Researcher: The target is an HTH LytTR-type domain-containing protein from Paenibacillus.

Target sequence: MYVSVTRSVEGIGMESIHVDDILFLETSQSRILVHTKDGVYYVPNTLERWMRAFGSIGQQFEMVDRCSIANLNRVRRIDPVWCRLYFDDNPSEGAKPCNVARSHYRKVANKIEEIRKA

Starting nanobody, numbered sequentially rather than by an antibody scheme: QVQLVESGGGLVQAGGSLRLSCAASGYTSSIDRMGWFRQAPGKEREGVAAMYIDSGTTLYADSVKGRFTISRDKGKNTVYLQMDSLKPEDTATYYCAADLKLGDGSYADQWGQGTQVTVSS

Here is the predicted structure of the unmutated complex.
């Protein structure tokens, strides 16, 4: 499945990205940012609508914060002390982690473990 | 706009103690939490200890529970890591870290330069 995204909030620079390349989405100032390994893009709608859309095609996106959803299939490591998801085996290269709210951490960590065992 | 400066690393014998300090300056009101990560050669950087600044809640890695204590100077934006009963496997570069809540509601990480801790047997 491909997702139509833009390079700017004004809708300029329309591109298509594959859903498997999405690491996480977050809301910032009434906009939705789409984080990939190669950059950040913008999409319309709400996080709840995007999570329902991804779920309908079998993608394992999970609400990790009131303002963020994460692609659990792309998670490489978790850090329980800082409640973070990493999408890269080598975080020292400046890869941006996804923060998980403490109240969501146990559920998110359990789901990641289930995915790894399936 | 937040700067973190670590100090207190060094060489110590196994069973010994060290105390790391991390002083924050700049727009410190944006700091949500502070603490430490560590990285040994050939290993991934791992969280060691964290403190939520508003509540004072602390979290520790299982490998350091009961030996390390994170604390803060209430009158300053300085956090400390007291490291007791040190083991050779604690040898690493220790990085102070802060998680900043920005004005737009997003988060950014701030890192210190790192301080070397070496524990000899």

Modeller: All structures and binding effects here are computed predictions, not measurements.

Researcher: What does Y52F/D99L, in the binder's CDR2 and CDR3, do?

Modeller: Predicted binding is stronger, and this becomes the parent sequence. Phe52 keeps the tyrosine's contact with target Arg102 and adds Cys83. Leu99 rests against target Asn99, where the aspartate made a hydrogen bond. Binder Arg33 and Trp36 also gain hydrogen bonds, to the backbone of target Val100 and to Trp82 respectively. Less polar side chains may seat better here, but neither substitution can take the credit alone.

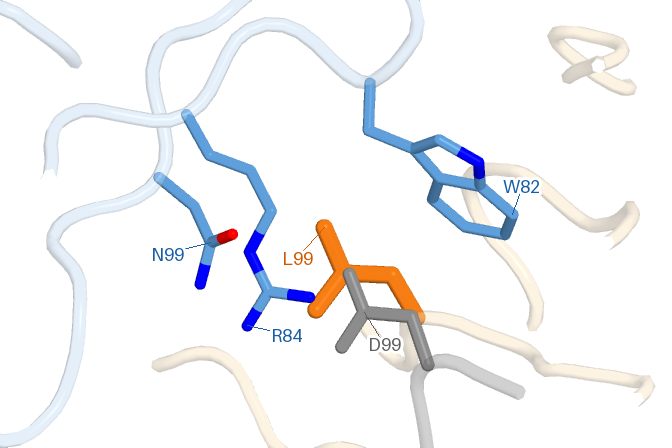
D99L beside target Trp82, Arg84 and Asn99, with the old side chain gray, the new one orange and target residues blue. In every panel, a dashed line is a polar contact in that particular model; a bond that most other predictions lack is treated as absent in the text.

Researcher: And F52E/G105I, in CDR2 and CDR3?

Modeller: The pair is predicted to be very damaging, and no reliable complex emerges. Glutamate removes the ring lying against target Cys83 and Arg102, while isoleucine adds bulk where glycine grazed target Asp65 and Cys67. Either could be responsible.

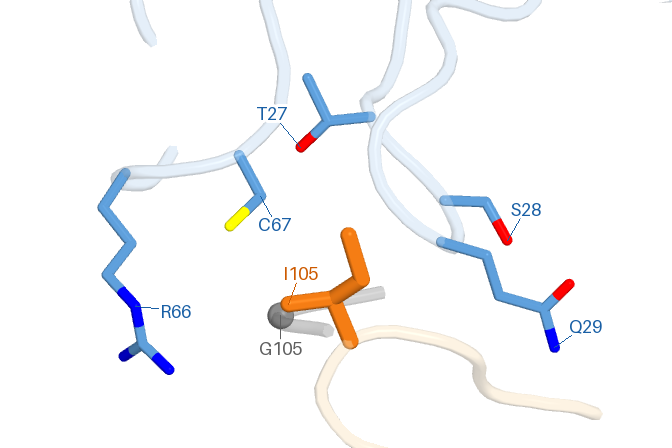
G105I near target Thr27, Ser28, Gln29, Arg66 and Cys67.

Researcher: How does G35R/D104Y, in CDR1 and CDR3, fare?

Modeller: Predicted binding is much weaker, with no dependable placement of the binder. Gly35 lies at the edge of target Trp82, where arginine may not fit. Tyrosine also replaces an aspartate that touched target Ser28 and hydrogen-bonded to the Gln29 backbone.

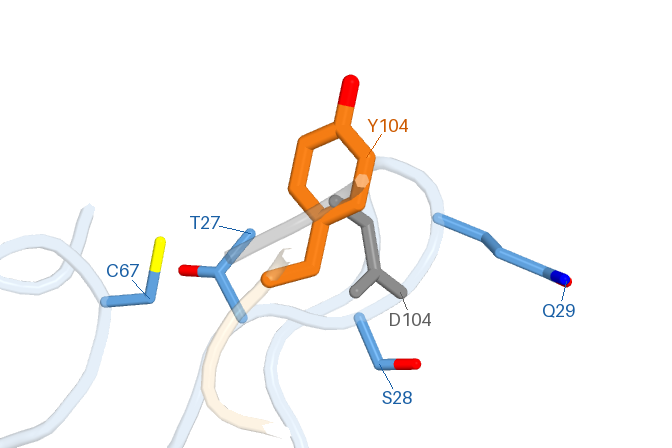
D104Y with target Thr27, Ser28, Gln29 and Cys67.

Researcher: What about R33L alone, in CDR1?

Modeller: It is predicted to be severely damaging, leaving the binding mode uncertain. Binder Arg33 lies against target Trp82 and hydrogen-bonds to the backbones of Trp82 and Val100. Leucine offers a nonpolar surface, but its side chain cannot make those bonds.

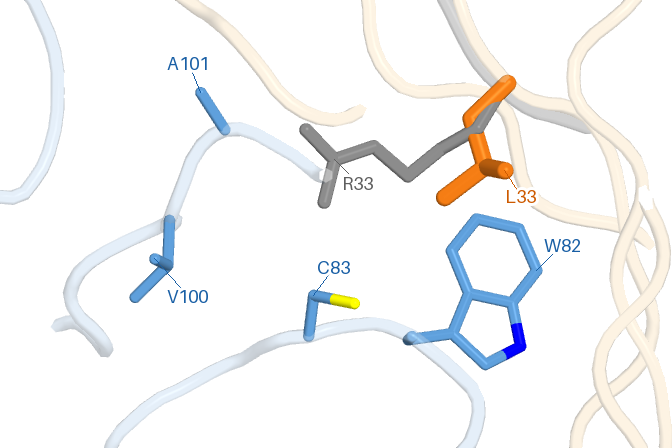
R33L overlaid on the parent's pose, with target Trp82, Cys83, Val100 and Ala101.

Researcher: And R33N at the same position?

Modeller: Predicted binding is again far weaker, without a credible pose. Asparagine can donate hydrogen bonds but is short and neutral, so the site probably needs arginine's reach or its broad, charged tip.

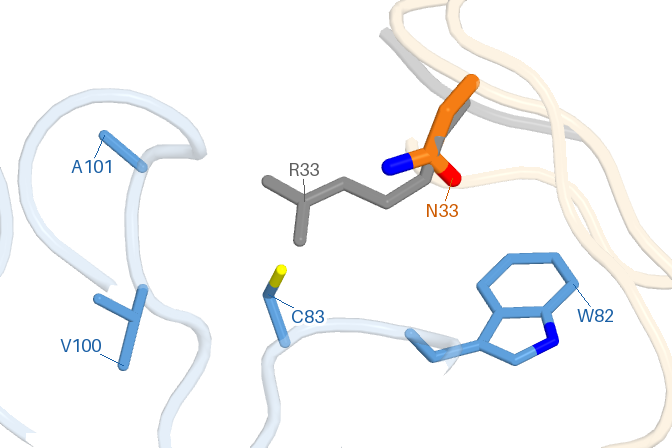
R33N overlaid on the parent's pose, with target Trp82, Cys83, Val100 and Ala101.

Researcher: What comes of K101R/Y107F in CDR3?

Modeller: This is predicted to be advantageous, and both substitutions join the parent sequence. Arg101 retains the lysine's salt bridge to target Asp65 and also leans on Arg66, despite their like charges. Phe107 loses the tyrosine's hydrogen bond to Asp65 but stays against target Asp65 and Asn99. Arginine's broader contact may help, though the two effects aren't separated.

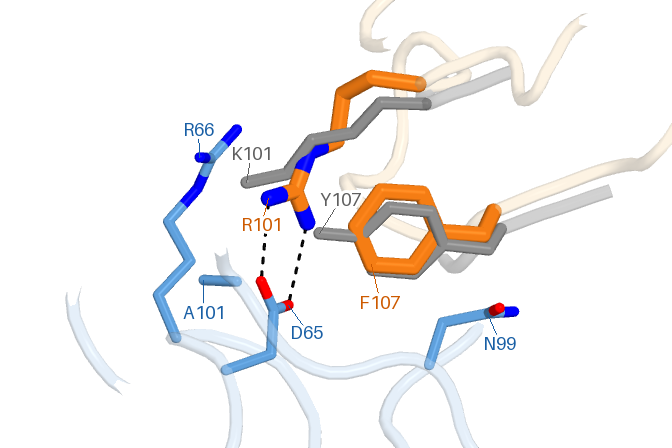
K101R/Y107F with target Asp65, Arg66, Asn99 and Ala101.

Researcher: What does A97M, at the base of CDR3, do?

Modeller: Predicted binding is stronger, so Met97 is carried forward. Both side chains contact target Trp82, but the longer, flexible methionine plausibly covers the ring better. Meanwhile, binder Glu44 trades its salt bridge with target Arg77 for contact with Asn90.

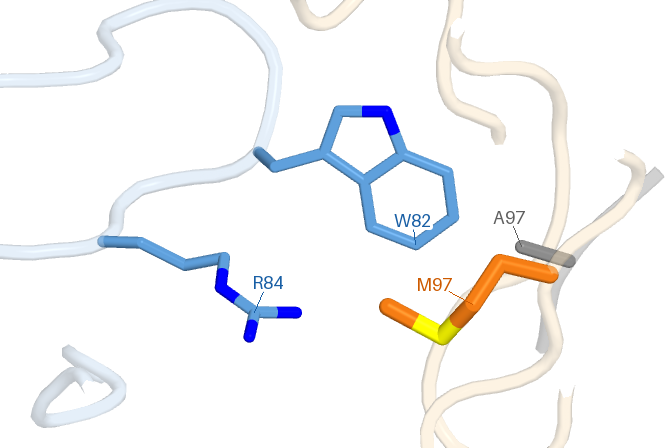
A97M beside target Trp82 and Arg84.

Researcher: How about G35K/M97R?

Modeller: Predicted binding is much weaker, and the binder docks differently. Both positions leave target Trp82: Lys35 hydrogen-bonds to the backbones of target Glu93 and Gly94, and Arg97 finds no lasting partner. Two long, charged side chains probably cannot fit beside that ring.

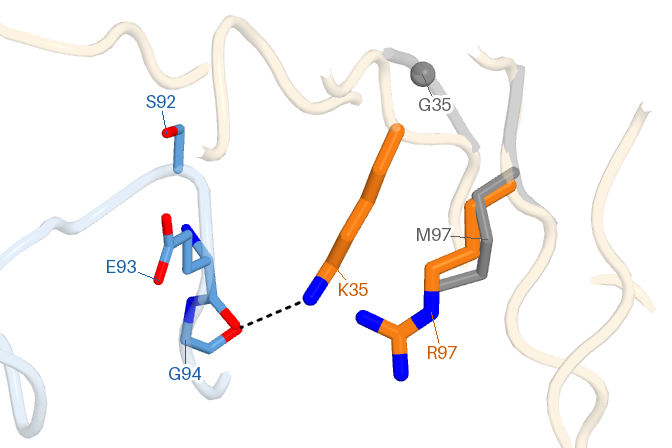
G35K/M97R with target Ser92, Glu93 and Gly94, the parent overlaid on the variant's pose.

Researcher: And M97D/D109W, both in CDR3?

Modeller: These are predicted to be highly damaging, and no trustworthy pose results. Aspartate puts a charge where methionine met target Trp82, and tryptophan cannot form Asp109's salt bridge to target Arg84. Both changes could contribute.

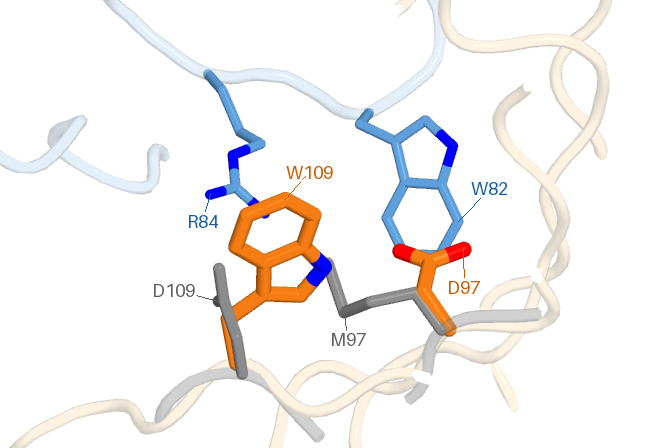
M97D/D109W overlaid on the parent's pose, with target Trp82 and Arg84.

Researcher: What happens with G35M/L99T?

Modeller: Predicted binding is far weaker, in another orientation. Met35 touches target Ser56 rather than Trp82, and Thr99 has no stable contact to replace leucine's with target Asn99. Even uncharged bulk may crowd position 35, although the smaller threonine could also be responsible.

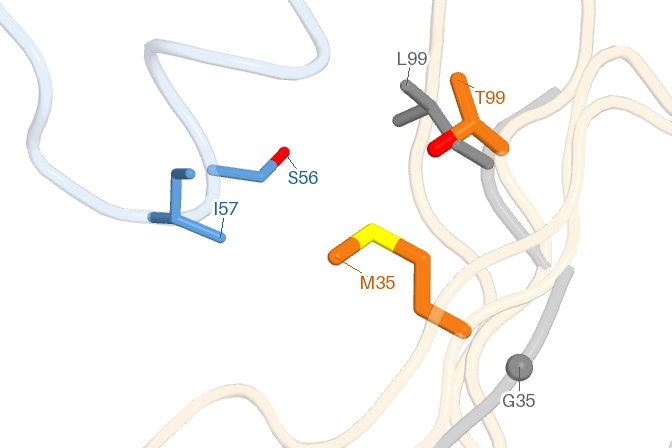
G35M/L99T with target Ser56 and Ile57, the parent overlaid on the variant's pose.

Researcher: And G35Q/F107G?

Modeller: The combination is predicted to be very damaging, with no convincing complex. Glutamine adds bulk near target Trp82, while glycine removes the ring against target Asp65 and Asn99. Each replacement of binder Gly35 so far has fared badly, but always alongside another substitution.

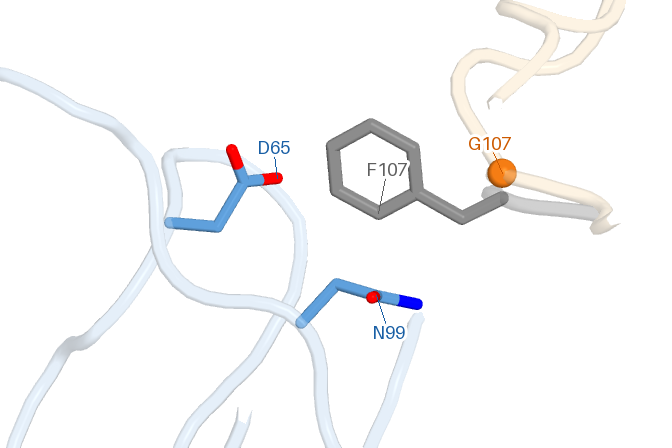
F107G overlaid on the parent's pose, with target Asp65 and Asn99.

Researcher: What does R101G do by itself?

Modeller: Predicted binding is weaker. Glycine gives up the salt bridge to target Asp65 and the contact with Arg66, and binder Phe107 also loses touch with Asp65. A new hydrogen bond from the backbone of binder Asp104 to target Thr27 apparently does not compensate.

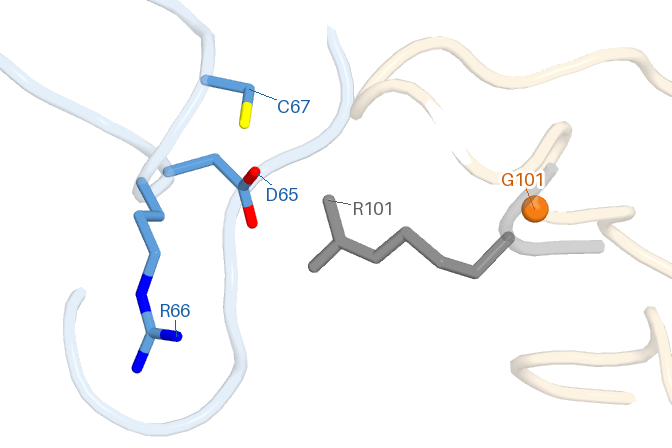
R101G near target Asp65, Arg66 and Cys67.

Researcher: How does A50L/L59I in CDR2 turn out?

Modeller: It is predicted to be strongly damaging. Leu50 still meets target Val81 and Trp82, but Ile59 keeps only Val81 and loses Arg102. Binder Ala49 loses its backbone hydrogen bond to Trp82, and Phe52 leaves target Cys83. Extra bulk or altered branching may disturb a close fit.

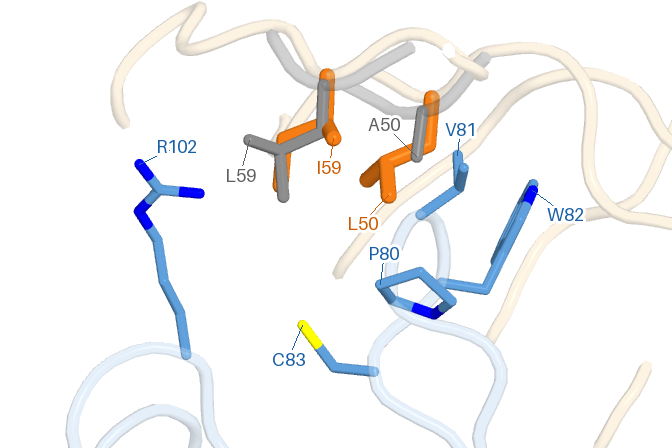
A50L/L59I with target Pro80, Val81, Trp82, Cys83 and Arg102.

Researcher: What about L99F?

Modeller: Predicted binding is much weaker. Phenylalanine still contacts target Asn99, but the binder's Ala49 loses its bond to target Trp82, Glu44 its contact with Asn90, and Asp104 its packing against Ser28. Such scattered losses suggest that the larger ring nudges the whole binder out of position.

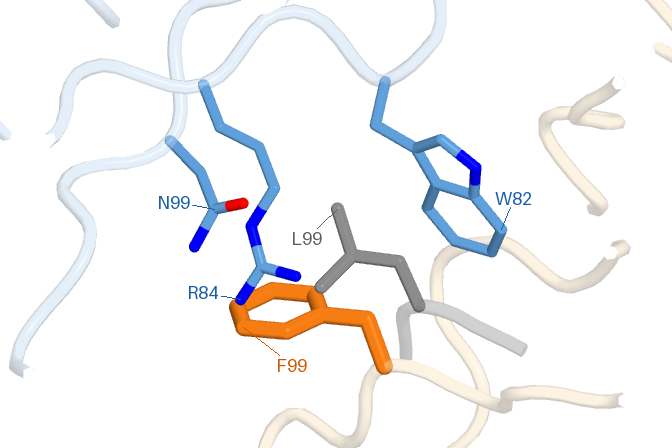
L99F beside target Trp82, Arg84 and Asn99.

Researcher: And M97A/R101K, restoring two starting residues?

Modeller: Together they are predicted to be very damaging. Ala97 still touches target Trp82, and Lys101 still pairs with Asp65, though it no longer rests on Arg66. Binder Glu44 regains its salt bridge to target Arg77. These modest changes don't fully explain so large a drop, but it agrees with the earlier gain from methionine.

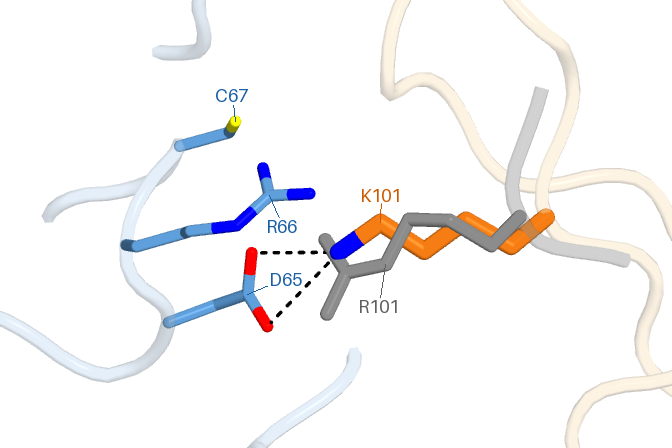
R101K with target Asp65, Arg66 and Cys67.

Researcher: What is the effect of L99G/F107R?

Modeller: Predicted binding is far weaker, and the binder shifts. Leucine and phenylalanine both lay against target Asn99; now Gly99 only brushes target Arg84, and Arg107 skims Glu26 and Asn99. Binder Arg33 also loses its bond to target Val100. The two nonpolar side chains probably helped hold CDR3 in place.

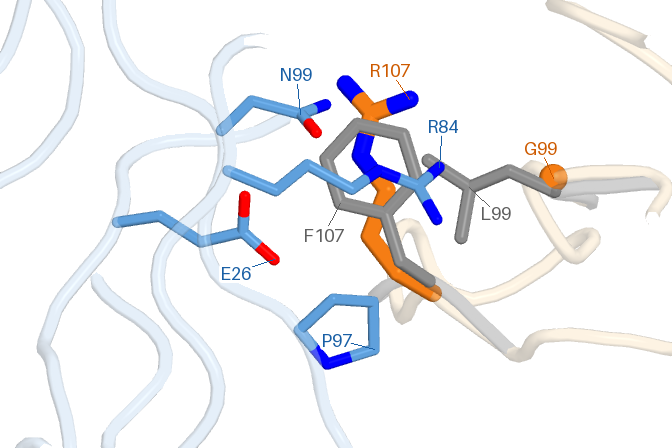
L99G/F107R with target Glu26, Arg84, Pro97 and Asn99, the parent overlaid on the variant's pose.

Researcher: How does D104A/D109N fare?

Modeller: It is predicted to be damaging. Ala104 loses the hydrogen bonds to target Ser28 and the Gln29 backbone, while neutral Asn109 has only faint contact with target Arg84 and Asn99 in place of the Arg84 salt bridge. Either lost carboxylate, or both, could account for it.

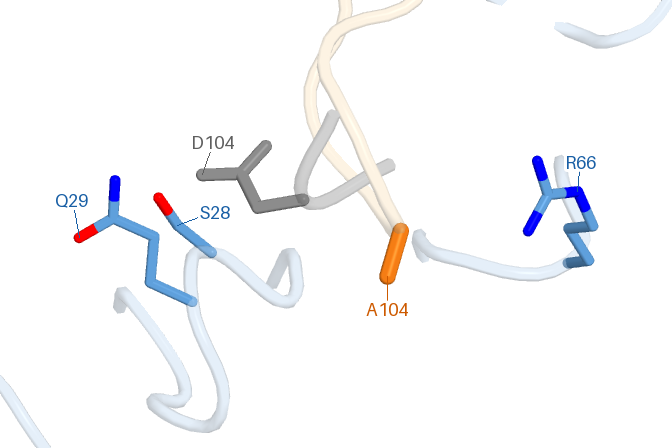
D104A near target Ser28, Gln29 and Arg66.

Researcher: And M34Y/S106L, in CDR1 and CDR3?

Modeller: Predicted binding is weaker. Like their predecessors, Tyr34 hardly reaches target Trp82, and Leu106 only grazes target Glu26 and Ser28. Binder Trp36 and Ala49 lose their backbone hydrogen bonds to Trp82, so the added bulk may act indirectly.

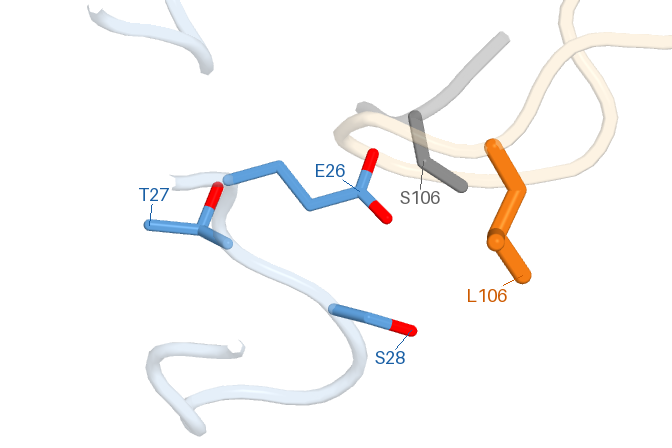
S106L with target Glu26, Thr27 and Ser28.

Researcher: Which design is best overall?

Modeller: The one carrying Y52F/A97M/D99L/K101R/Y107F, whose predicted binding is much stronger than the starting nanobody's, with a confidently modelled interface.

Its sequence: QVQLVESGGGLVQAGGSLRLSCAASGYTSSIDRMGWFRQAPGKEREGVAAMFIDSGTTLYADSVKGRFTISRDKGKNTVYLQMDSLKPEDTATYYCMALLRLGDGSFADQWGQGTQVTVSS

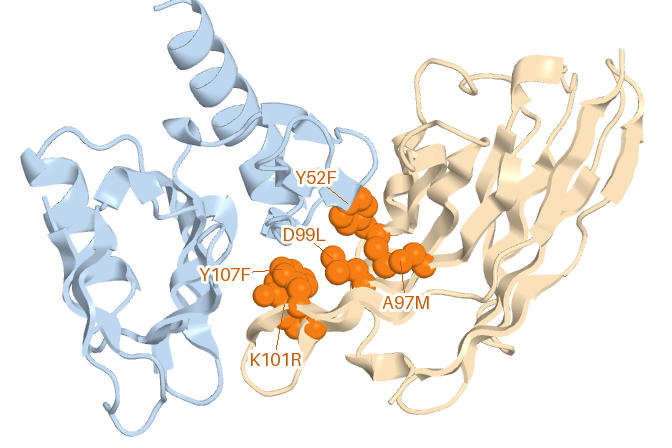
The final complex, with the target pale blue, the binder pale orange and side chains that differ from the start as orange spheres.

Researcher: What does this target want from a binder?

Modeller: The predictions favor a close fit around target Trp82, made by binder Arg33, Phe37, Ala50 and Met97, with backbone hydrogen bonds from Trp36 and Ala49. Single substitutions support a long hydrogen-bond donor at 33, a flexible nonpolar side chain at 97, leucine over phenylalanine at 99, and a basic side chain at 101 facing target Asp65.

Paired substitutions suggest, less firmly, keeping binder Phe52 and Leu59 against target Arg102, Phe107 against target Asp65 and Asn99, and aspartates at 104 and 109 for target Ser28, Gln29 and Arg84. The predictions argue against shortening Arg33, putting charge at 97 or enlarging Leu99, and more tentatively against adding bulk at binder Gly35 or Ala50.